# Editing a nanobody against a bacterial histidine kinase

The target is a bacterial histidine kinase, possibly a single domain of it: MNSKILLVDDEPNVISALARSLFDEPYEILSELSGEMALETLRETPVKVVVSDEKMARMSGSEFLSQVRELYPHTVRIMLTGHATLDAAMRAVNEGEIYRFFSKPWDDTVLKFAIRSAIEKFDLEEENRRLLATLRQQSLEIKVLEKRYPGITRVEKDDRGALVLPDISDVDLHAMLTECDSEAVS

The starting nanobody, numbered sequentially along its chain: EVQVVESGGGLVQPGGSLRLSCAASGFTFDSIFDLMAWYRQAPGNQHERVAIIFGDGVTEYPDSVKGRFTISRDNAKNTGYLQMNSLKSEDTAVYYCARGDMRGRSGPSDFYWGQGTQVTVSS

Predicted structure:
């Protein structure tokens, strides 16, 4: 499945220029002309990266990105802004509101690398979340086994370093497997 | 229904010129999100983009044709053009026009393609 990014700017010419800059990139580009419409799009279509202008009518980019942080905390947030708000953008990065900002006009090469890095950040964090969930599930399975059959997960080795398994009856093995399946499902 | 039709191909001697046209119907290309591109394919080769014009009027060309090819469009006629000058034998190919909308595109497969027009450069 191709990575998706969302461009948000109430100036259609800026969206056109951004899409042009990213034309040959290996991800799908979605775009919206307001923060409100962008939030509706995010509800229906998950994206890895949002690039939003700061200055927009009605809902500002800062307001929009703050809601993205609350509702979609894993989506990477990039702000594209005019030159007059550099200090505010730097505070937003330092406070974790956004991952990065860029000024207009942008350098195409720098923008491309920033979006690629943002996608990589998303992908690494998603993989980390998946691995941690797997470890948590395995830890729960081990706790069930240890509770019912004390000593079963203890690692013992013989003189050659081979693992020595405890002796388990067939009835006990069946009970353990049933217990693990029940807890994994719930 | 959206249709894109190329015309203007033909046989020309090396150093000659041709002007290809790309007429569109069933939609309007006045939007700043509208793009047009020309691709070419010679037998046994992959498609190569030789020109693109974006909704904001910016154009791009690969080095192989830069300075010789010029893409343009006439929004009043809903027609795009590729002016090809100083043609070389390696420019021989079928030329395809592609039109698209830059908002939510997922690549060239989402474009409207013409059927192609043959350009042959031979002495």
């Amino acid at each position: 499945m191709n990575s998706k990014i969302l461009l948000v700017d109430d100036e259609p010419n800026v969206i056109s220029a951004l899409a042009r800059s990213l034309f040959d990139e290996p991800y799908e580009i979605l775009s919206e002309l307001s923060g409100e419409m962008a939030l509706e799009t995010l509800r229906e279509t998950p994206v890895k990266v949002v690039v939003s202008d700061e200055k927009m009518a009605r809902m500002s980019g800062s307001e929009f990105l703050s809601q993205v942080r609350e509702l979609y905390p894993h989506t990477v947030r990039i702000m594209l802004t005019g030159h007059a708000t550099l200090d505010a953008a730097m505070r937003a990065v330092n406070e974790g509101e956004i991952y990065r900002f860029f000024s207009k006009p942008w350098d195409d090469t720098v923008l491309k690398f920033a979006i690629r890095s943002a996608i990589e950040k998303f992908d690494l964090e998603e993989e980390n979340r998946r691995l941690l969930a797997t470890l948590r599930q395995q830890s729960l399975e081990i706790k069930v086994l240890e509770k019912r059959y004390p000593g079963i997960t203890r690692v013992e080795k013989d003189d050659r370093g081979a693992l020595v398994l405890p002796d388990i009856s067939d009835v006990d093995l069946h009970a353990m497997l049933t217990e693990c399946d029940s807890e994994a499902v719930s | 229904e959206v249709q894109v039709v190329e015309s203007g191909g033909g046989l020309v001697q090396p150093g000659g010129s041709l002007r290809l046209s790309c007429a569109a119907s069933g939609f309007t290309f006045d939007s700043i999100f509208d793009l047009m591109a020309w691709y070419r394919q010679a037998p046994g080769n992959q498609h190569e983009r030789v020109a693109i014009i974006f909704g904001d009027g910016v154009t791009e060309y690969p080095d192989s044709v830069k300075g010789r090819f010029t893409i343009s469009r006439d929004n009043a006629k809903n027609t795009g053009y590729l002016q090809m000058n100083s043609l070389k034998s390696e420019d021989t190919a079928v030329y395809y026009c592609a039109r698209g909308d830059m908002r939510g595109r997922s690549g060239p497969s989402d474009f409207y393609w013409g059927q192609g027009t043959q350009v042959t450069v031979s002495s």

All structures and binding effects described here are computed predictions, not laboratory measurements.

## I52F, R103Q and S106T

The nanobody's Ile52 rests against target Phe23, its Arg103 grazes Ile29 and Ser31, and its Ser106 lies against Glu28. What happens with I52F, R103Q and S106T together?

The combination is expected to reduce affinity greatly. The variant cannot be placed reliably on the target, so no contacts explain the loss. The starting design remains the current lead.

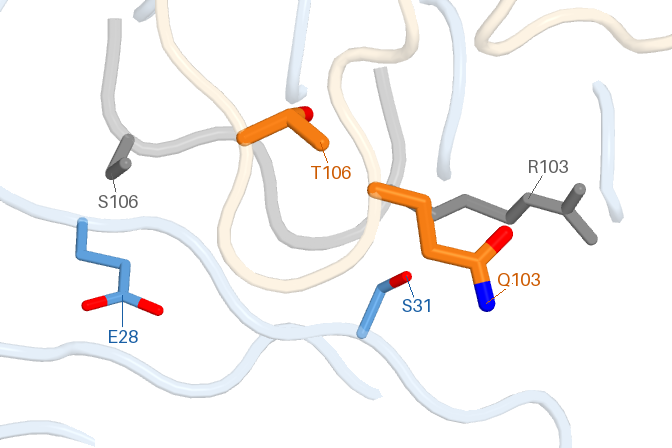
R103Q and S106T are overlaid on the earlier pose near target Glu28 and Ser31, with old side chains gray, new ones orange and target residues blue. In every panel, a dashed line is a polar contact in that particular model; the text follows the consensus of the predictions, so the two can differ.

## F54Y, D56E and F111Y

In CDR2, Phe54 contacts target Arg20 and Phe23, while Asp56 forms a salt bridge with Arg20. Phe111 in CDR3 also meets Phe23. How do F54Y, D56E and F111Y fare?

They are expected to reduce affinity sharply, and the binding geometry is uncertain. Added hydroxyls or a longer acid may fit this patch poorly, but their effects cannot be separated.

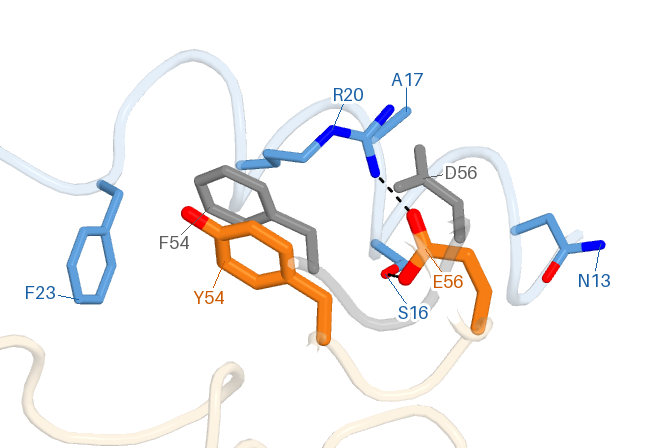
D56E and F54Y appear with target Asn13, Ser16, Ala17, Arg20 and Phe23.

## F33S

Phe33 in CDR1 sits against Pro12 and Ile15 on a target helix. What does a small, polar serine do here?

F33S is expected to reduce affinity. No dependable pose emerges, but serine probably cannot cover the nonpolar surface that the ring buries.

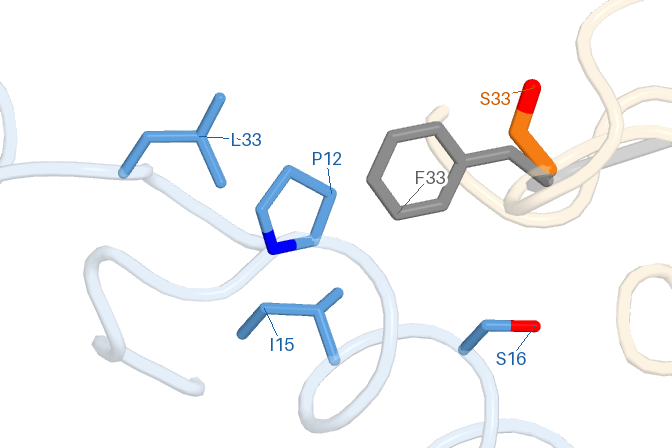
F33S is overlaid on the earlier pose beside target Pro12, Ile15, Ser16 and Leu33.

## G55Y, M102Y and R105V

The nanobody's Gly55 has no consistent partner, its Met102 touches target Ala19, and its Arg105 brushes Glu28 and Ile29. What follows from G55Y, M102Y and R105V?

A large drop in affinity is expected, with no trustworthy placement. The tyrosines might crowd the interface, though any of the three edits could be responsible.

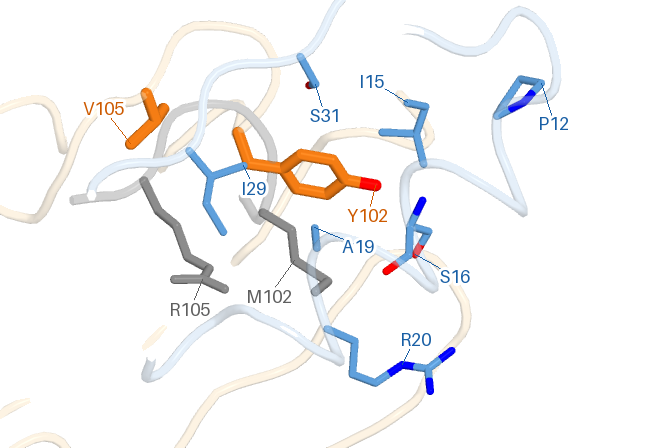
M102Y and R105V are shown with target Pro12, Ile15, Ser16, Ala19, Arg20, Ile29 and Ser31.

## F33V

What if the nanobody's Phe33, which covers target Pro12 and Ile15, becomes a nonpolar valine?

F33V is expected to reduce affinity greatly. Hydrophobic character alone seems insufficient, perhaps because valine is too short. With the pose unresolved, it is unclear why valine fares worse than serine.

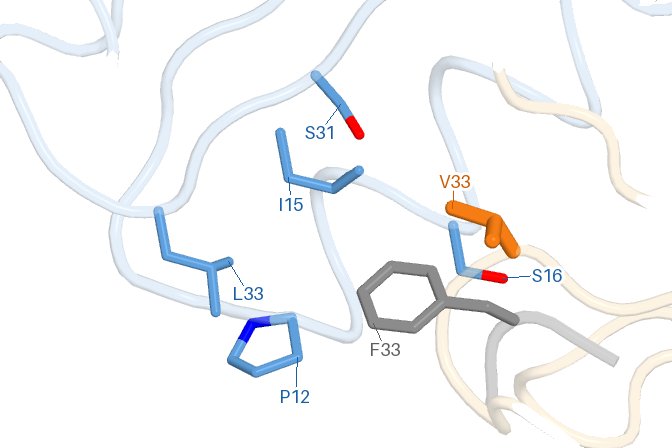
F33V appears with target Pro12, Ile15, Ser16, Ser31 and Leu33.

## G55S, D56L and R103S

The nanobody's Asp56 pairs with target Arg20, its Gly55 makes no steady contact, and its Arg103 skims Ile29 and Ser31. What do G55S, D56L and R103S bring?

Together they are expected to reduce affinity substantially, leaving the pose in doubt. Leucine cannot form the salt bridge, a plausible cost that this step does not isolate.

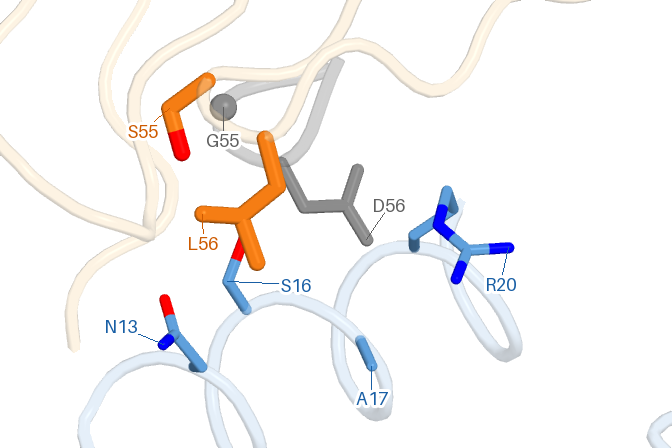
D56L and G55S are overlaid on the earlier pose near target Asn13, Ser16, Ala17 and Arg20.

## S106M

Ser106 in CDR3 lies against Glu28 on a target strand. Does a longer methionine make a difference?

S106M is expected to leave affinity about unchanged and is not kept. Methionine only grazes Glu28, suggesting that this contact matters little. Elsewhere, nanobody Asp56 settles against target Arg20, while nanobody Arg49 loses contact with Phe23.

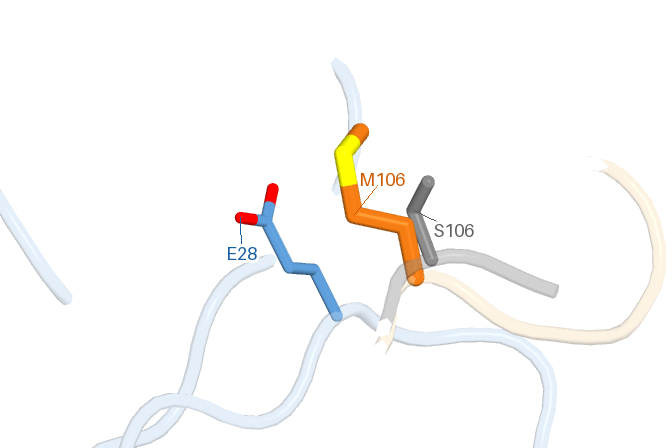
S106M is shown beside target Glu28.

## F33L

How does leucine, bulky but not aromatic, compare with the nanobody's Phe33 against target Pro12 and Ile15?

F33L is expected to reduce affinity, and its contacts cannot be assigned with confidence. With serine and valine also falling short, this site appears to prefer a broad, flat ring.

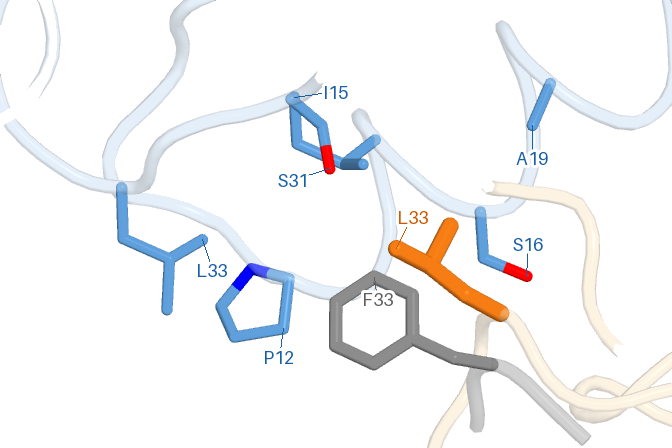
F33L is overlaid on the earlier pose with target Pro12, Ile15, Ser16, Ala19, Ser31 and Leu33.

## G55S, R103S and S106L

The nanobody's Gly55 lacks a steady partner, its Arg103 brushes target Ile29 and Ser31, and its Ser106 meets Glu28. What comes of G55S, R103S and S106L?

This set is expected to reduce affinity greatly, and no reliable pose explains why. Every set replacing Gly55 has fared badly, so its backbone flexibility may matter, although other edits always accompany the change.

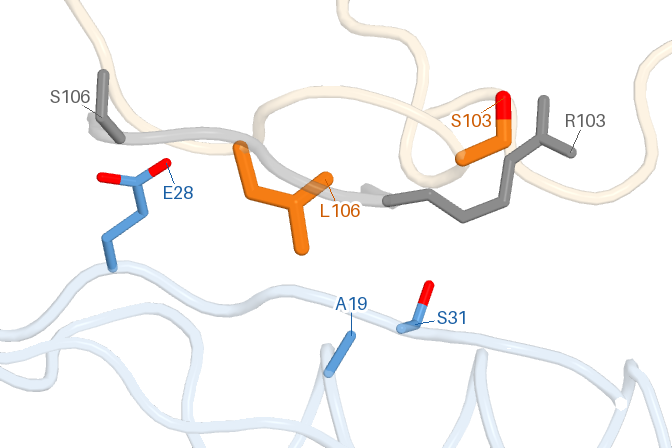
S106L and R103S are overlaid on the earlier pose near target Ala19, Glu28 and Ser31.

## M102I

Met102 in CDR3 touches Ala19 on the target helix. What happens when it becomes a branched isoleucine?

M102I is expected to enhance affinity, and this variant becomes the current lead. Ile102 keeps the Ala19 contact and also reaches target Arg20 and Phe23. Its compact, less flexible side chain probably fits the helix surface more closely.

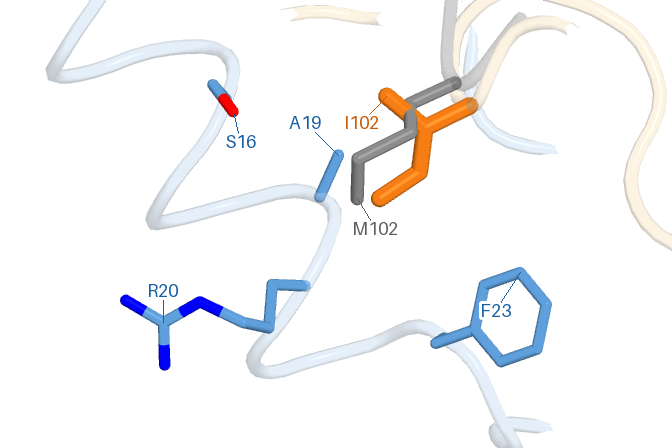
M102I appears with target Ser16, Ala19, Arg20 and Phe23.

## F54Y

The nanobody's Phe54 leans on target Arg20 and Phe23. What does adding a hydroxyl do on its own?

Relative to the current lead, F54Y is expected to reduce affinity. Tyr54 retains Arg20 but loses Phe23, perhaps because accommodating the polar group draws the ring away from its aromatic partner.

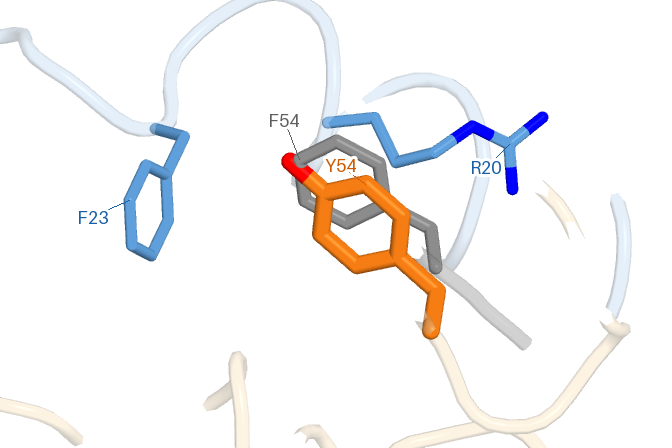
F54Y is shown with target Arg20 and Phe23.

## F54M, I102M and R105K

The nanobody's Phe54 and Ile102 both contact target Arg20 and Phe23, with Ile102 also covering Ala19. Its Arg105 skims Glu28 and Ile29. How do F54M, I102M and R105K compare?

They are expected to reduce affinity steeply, and the pose is uncertain. Undoing M102I and removing the ring at 54 could both loosen the fit around Phe23.

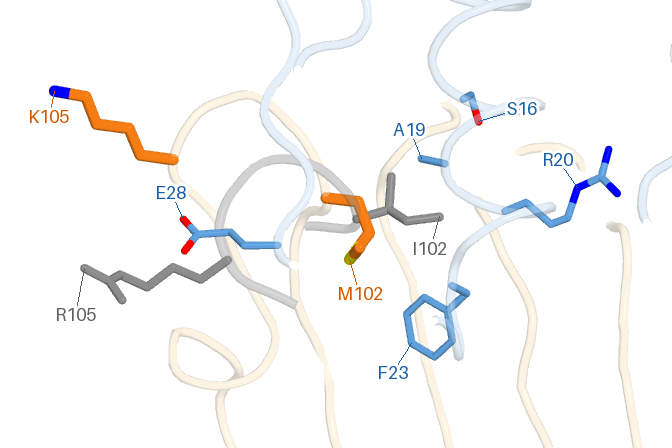
I102M and R105K are overlaid on the earlier pose with target Ser16, Ala19, Arg20, Phe23 and Glu28.

## F33L, I52R and R103E

In the current lead, Phe33 contacts target Pro12, Ile15 and Ser16, Ile52 meets target Phe23, and Arg103 grazes target Ile29 and Ser31. What is the effect of F33L, I52R and R103E?

Affinity is expected to fall greatly, with no credible placement. F33L was already unfavorable alone, and a charged arginine beside Phe23 may add to the cost.

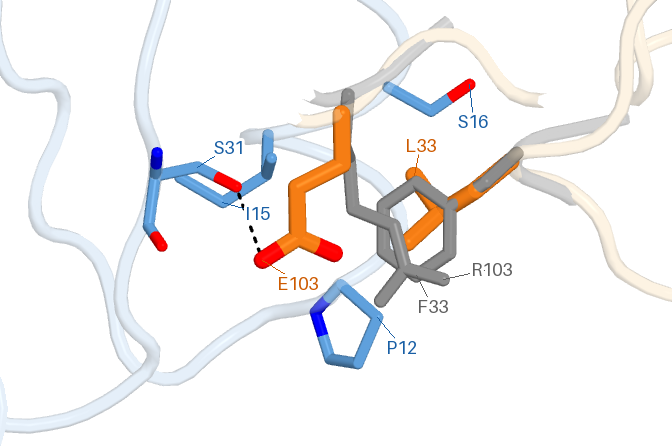
F33L and R103E appear with target Pro12, Ile15, Ser16 and Ser31.

## I102F

The nanobody's Ile102 sits against target Ala19, Arg20 and Phe23. What does an aromatic ring do in its place?

I102F is expected to reduce affinity sharply. The pose shifts, and Phe102 contacts Ser16 and Ala19. Nanobody Asp56 gains a hydrogen bond to target Ser16, but nanobody Gly104 loses its backbone bond to Ile29. The ring seems too large for the original arrangement.

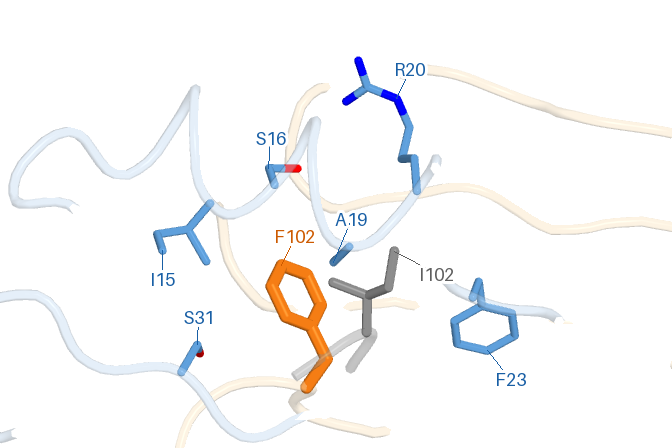
I102F is shown with target Ile15, Ser16, Ala19, Arg20, Phe23 and Ser31.

## L35F

Leu35 in CDR1 touches target Phe23. How does phenylalanine fare here?

L35F is expected to enhance affinity and joins M102I in the current lead. Phe35 still meets Phe23, and contact between two rings may fill the space better. Nanobody Arg103 gains a hydrogen bond to target Ser31, Ile102 trades target Arg20 for Ser16, and nanobody Ile32 loses Pro12.

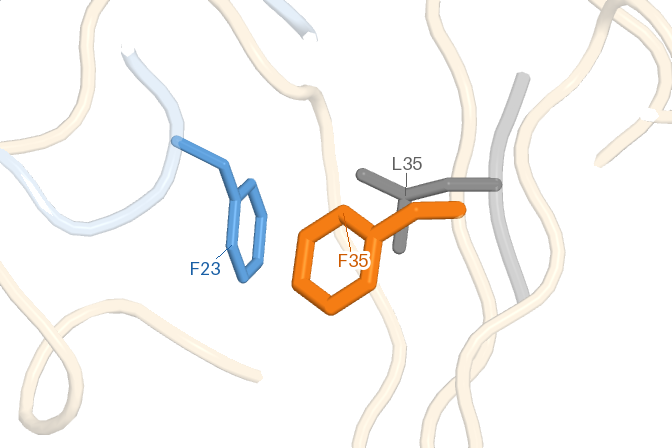
L35F appears beside target Phe23.

## R103A, G104N and S106G

In CDR3, Arg103 now hydrogen-bonds to target Ser31, Gly104 pairs with the backbone of target Ile29, and Ser106 brushes target Asn2 and Glu28. What do R103A, G104N and S106G do?

The set is expected to enhance affinity, and all three edits are kept. Ala103 bonds to Ser31 through its own backbone, while Asn104 bonds to the Ser31 backbone in place of Ile29. Nanobody Arg105 gains hydrogen bonds to the backbones of target Glu25 and Tyr27, and Ile102 regains Arg20. The loop probably sits better along the target strand, though no single edit can be credited.

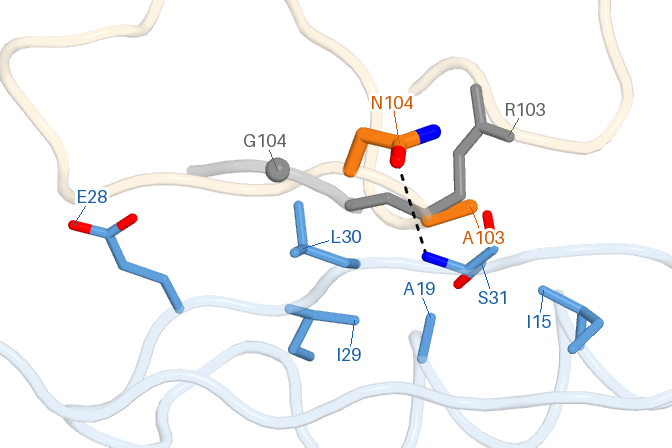
R103A and G104N are shown with target Ile15, Ala19, Glu28, Ile29, Leu30 and Ser31.

## L35F, M102I, R103A, G104N and S106G together

The best design overall carries these five edits, which are expected to enhance affinity greatly over the start: EVQVVESGGGLVQPGGSLRLSCAASGFTFDSIFDFMAWYRQAPGNQHERVAIIFGDGVTEYPDSVKGRFTISRDNAKNTGYLQMNSLKSEDTAVYYCARGDIANRGGPSDFYWGQGTQVTVSS

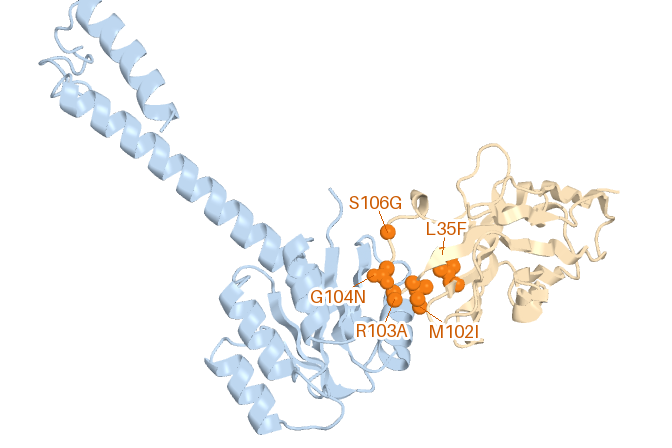
The whole complex shows the target in pale blue and the nanobody in pale orange, with side chains that differ from the start as orange spheres.

## What this target wants from a binder

The predictions favor a largely hydrophobic cradle around target Phe23, built from nanobody Phe35, Ile52, Phe54, Ile102 and Phe111. Shape matters within it: phenylalanine is preferred over leucine at 35 and tyrosine at 54, while isoleucine is preferred over both methionine and phenylalanine at 102. Along the helix, Phe33 covers target Pro12, Ile15 and Ser16.

Polar contacts border this core. Nanobody Asp56 and Arg49 form salt bridges with target Arg20 and Asp24, though neither is tested alone. CDR3 engages the target backbone, with Ala103 and Asn104 at Ser31, and Arg105 at Leu22, Phe23, Glu25, Tyr27 and Ile29. Ala103, Asn104 and Gly106 are favored as a set.

The predictions argue against a smaller side chain at 33, a hydroxyl on the ring at 54 and an aromatic at 102. More tentatively, since the evidence comes only from combined edits, they favor leaving Ile52, Gly55 and Asp56 as they are.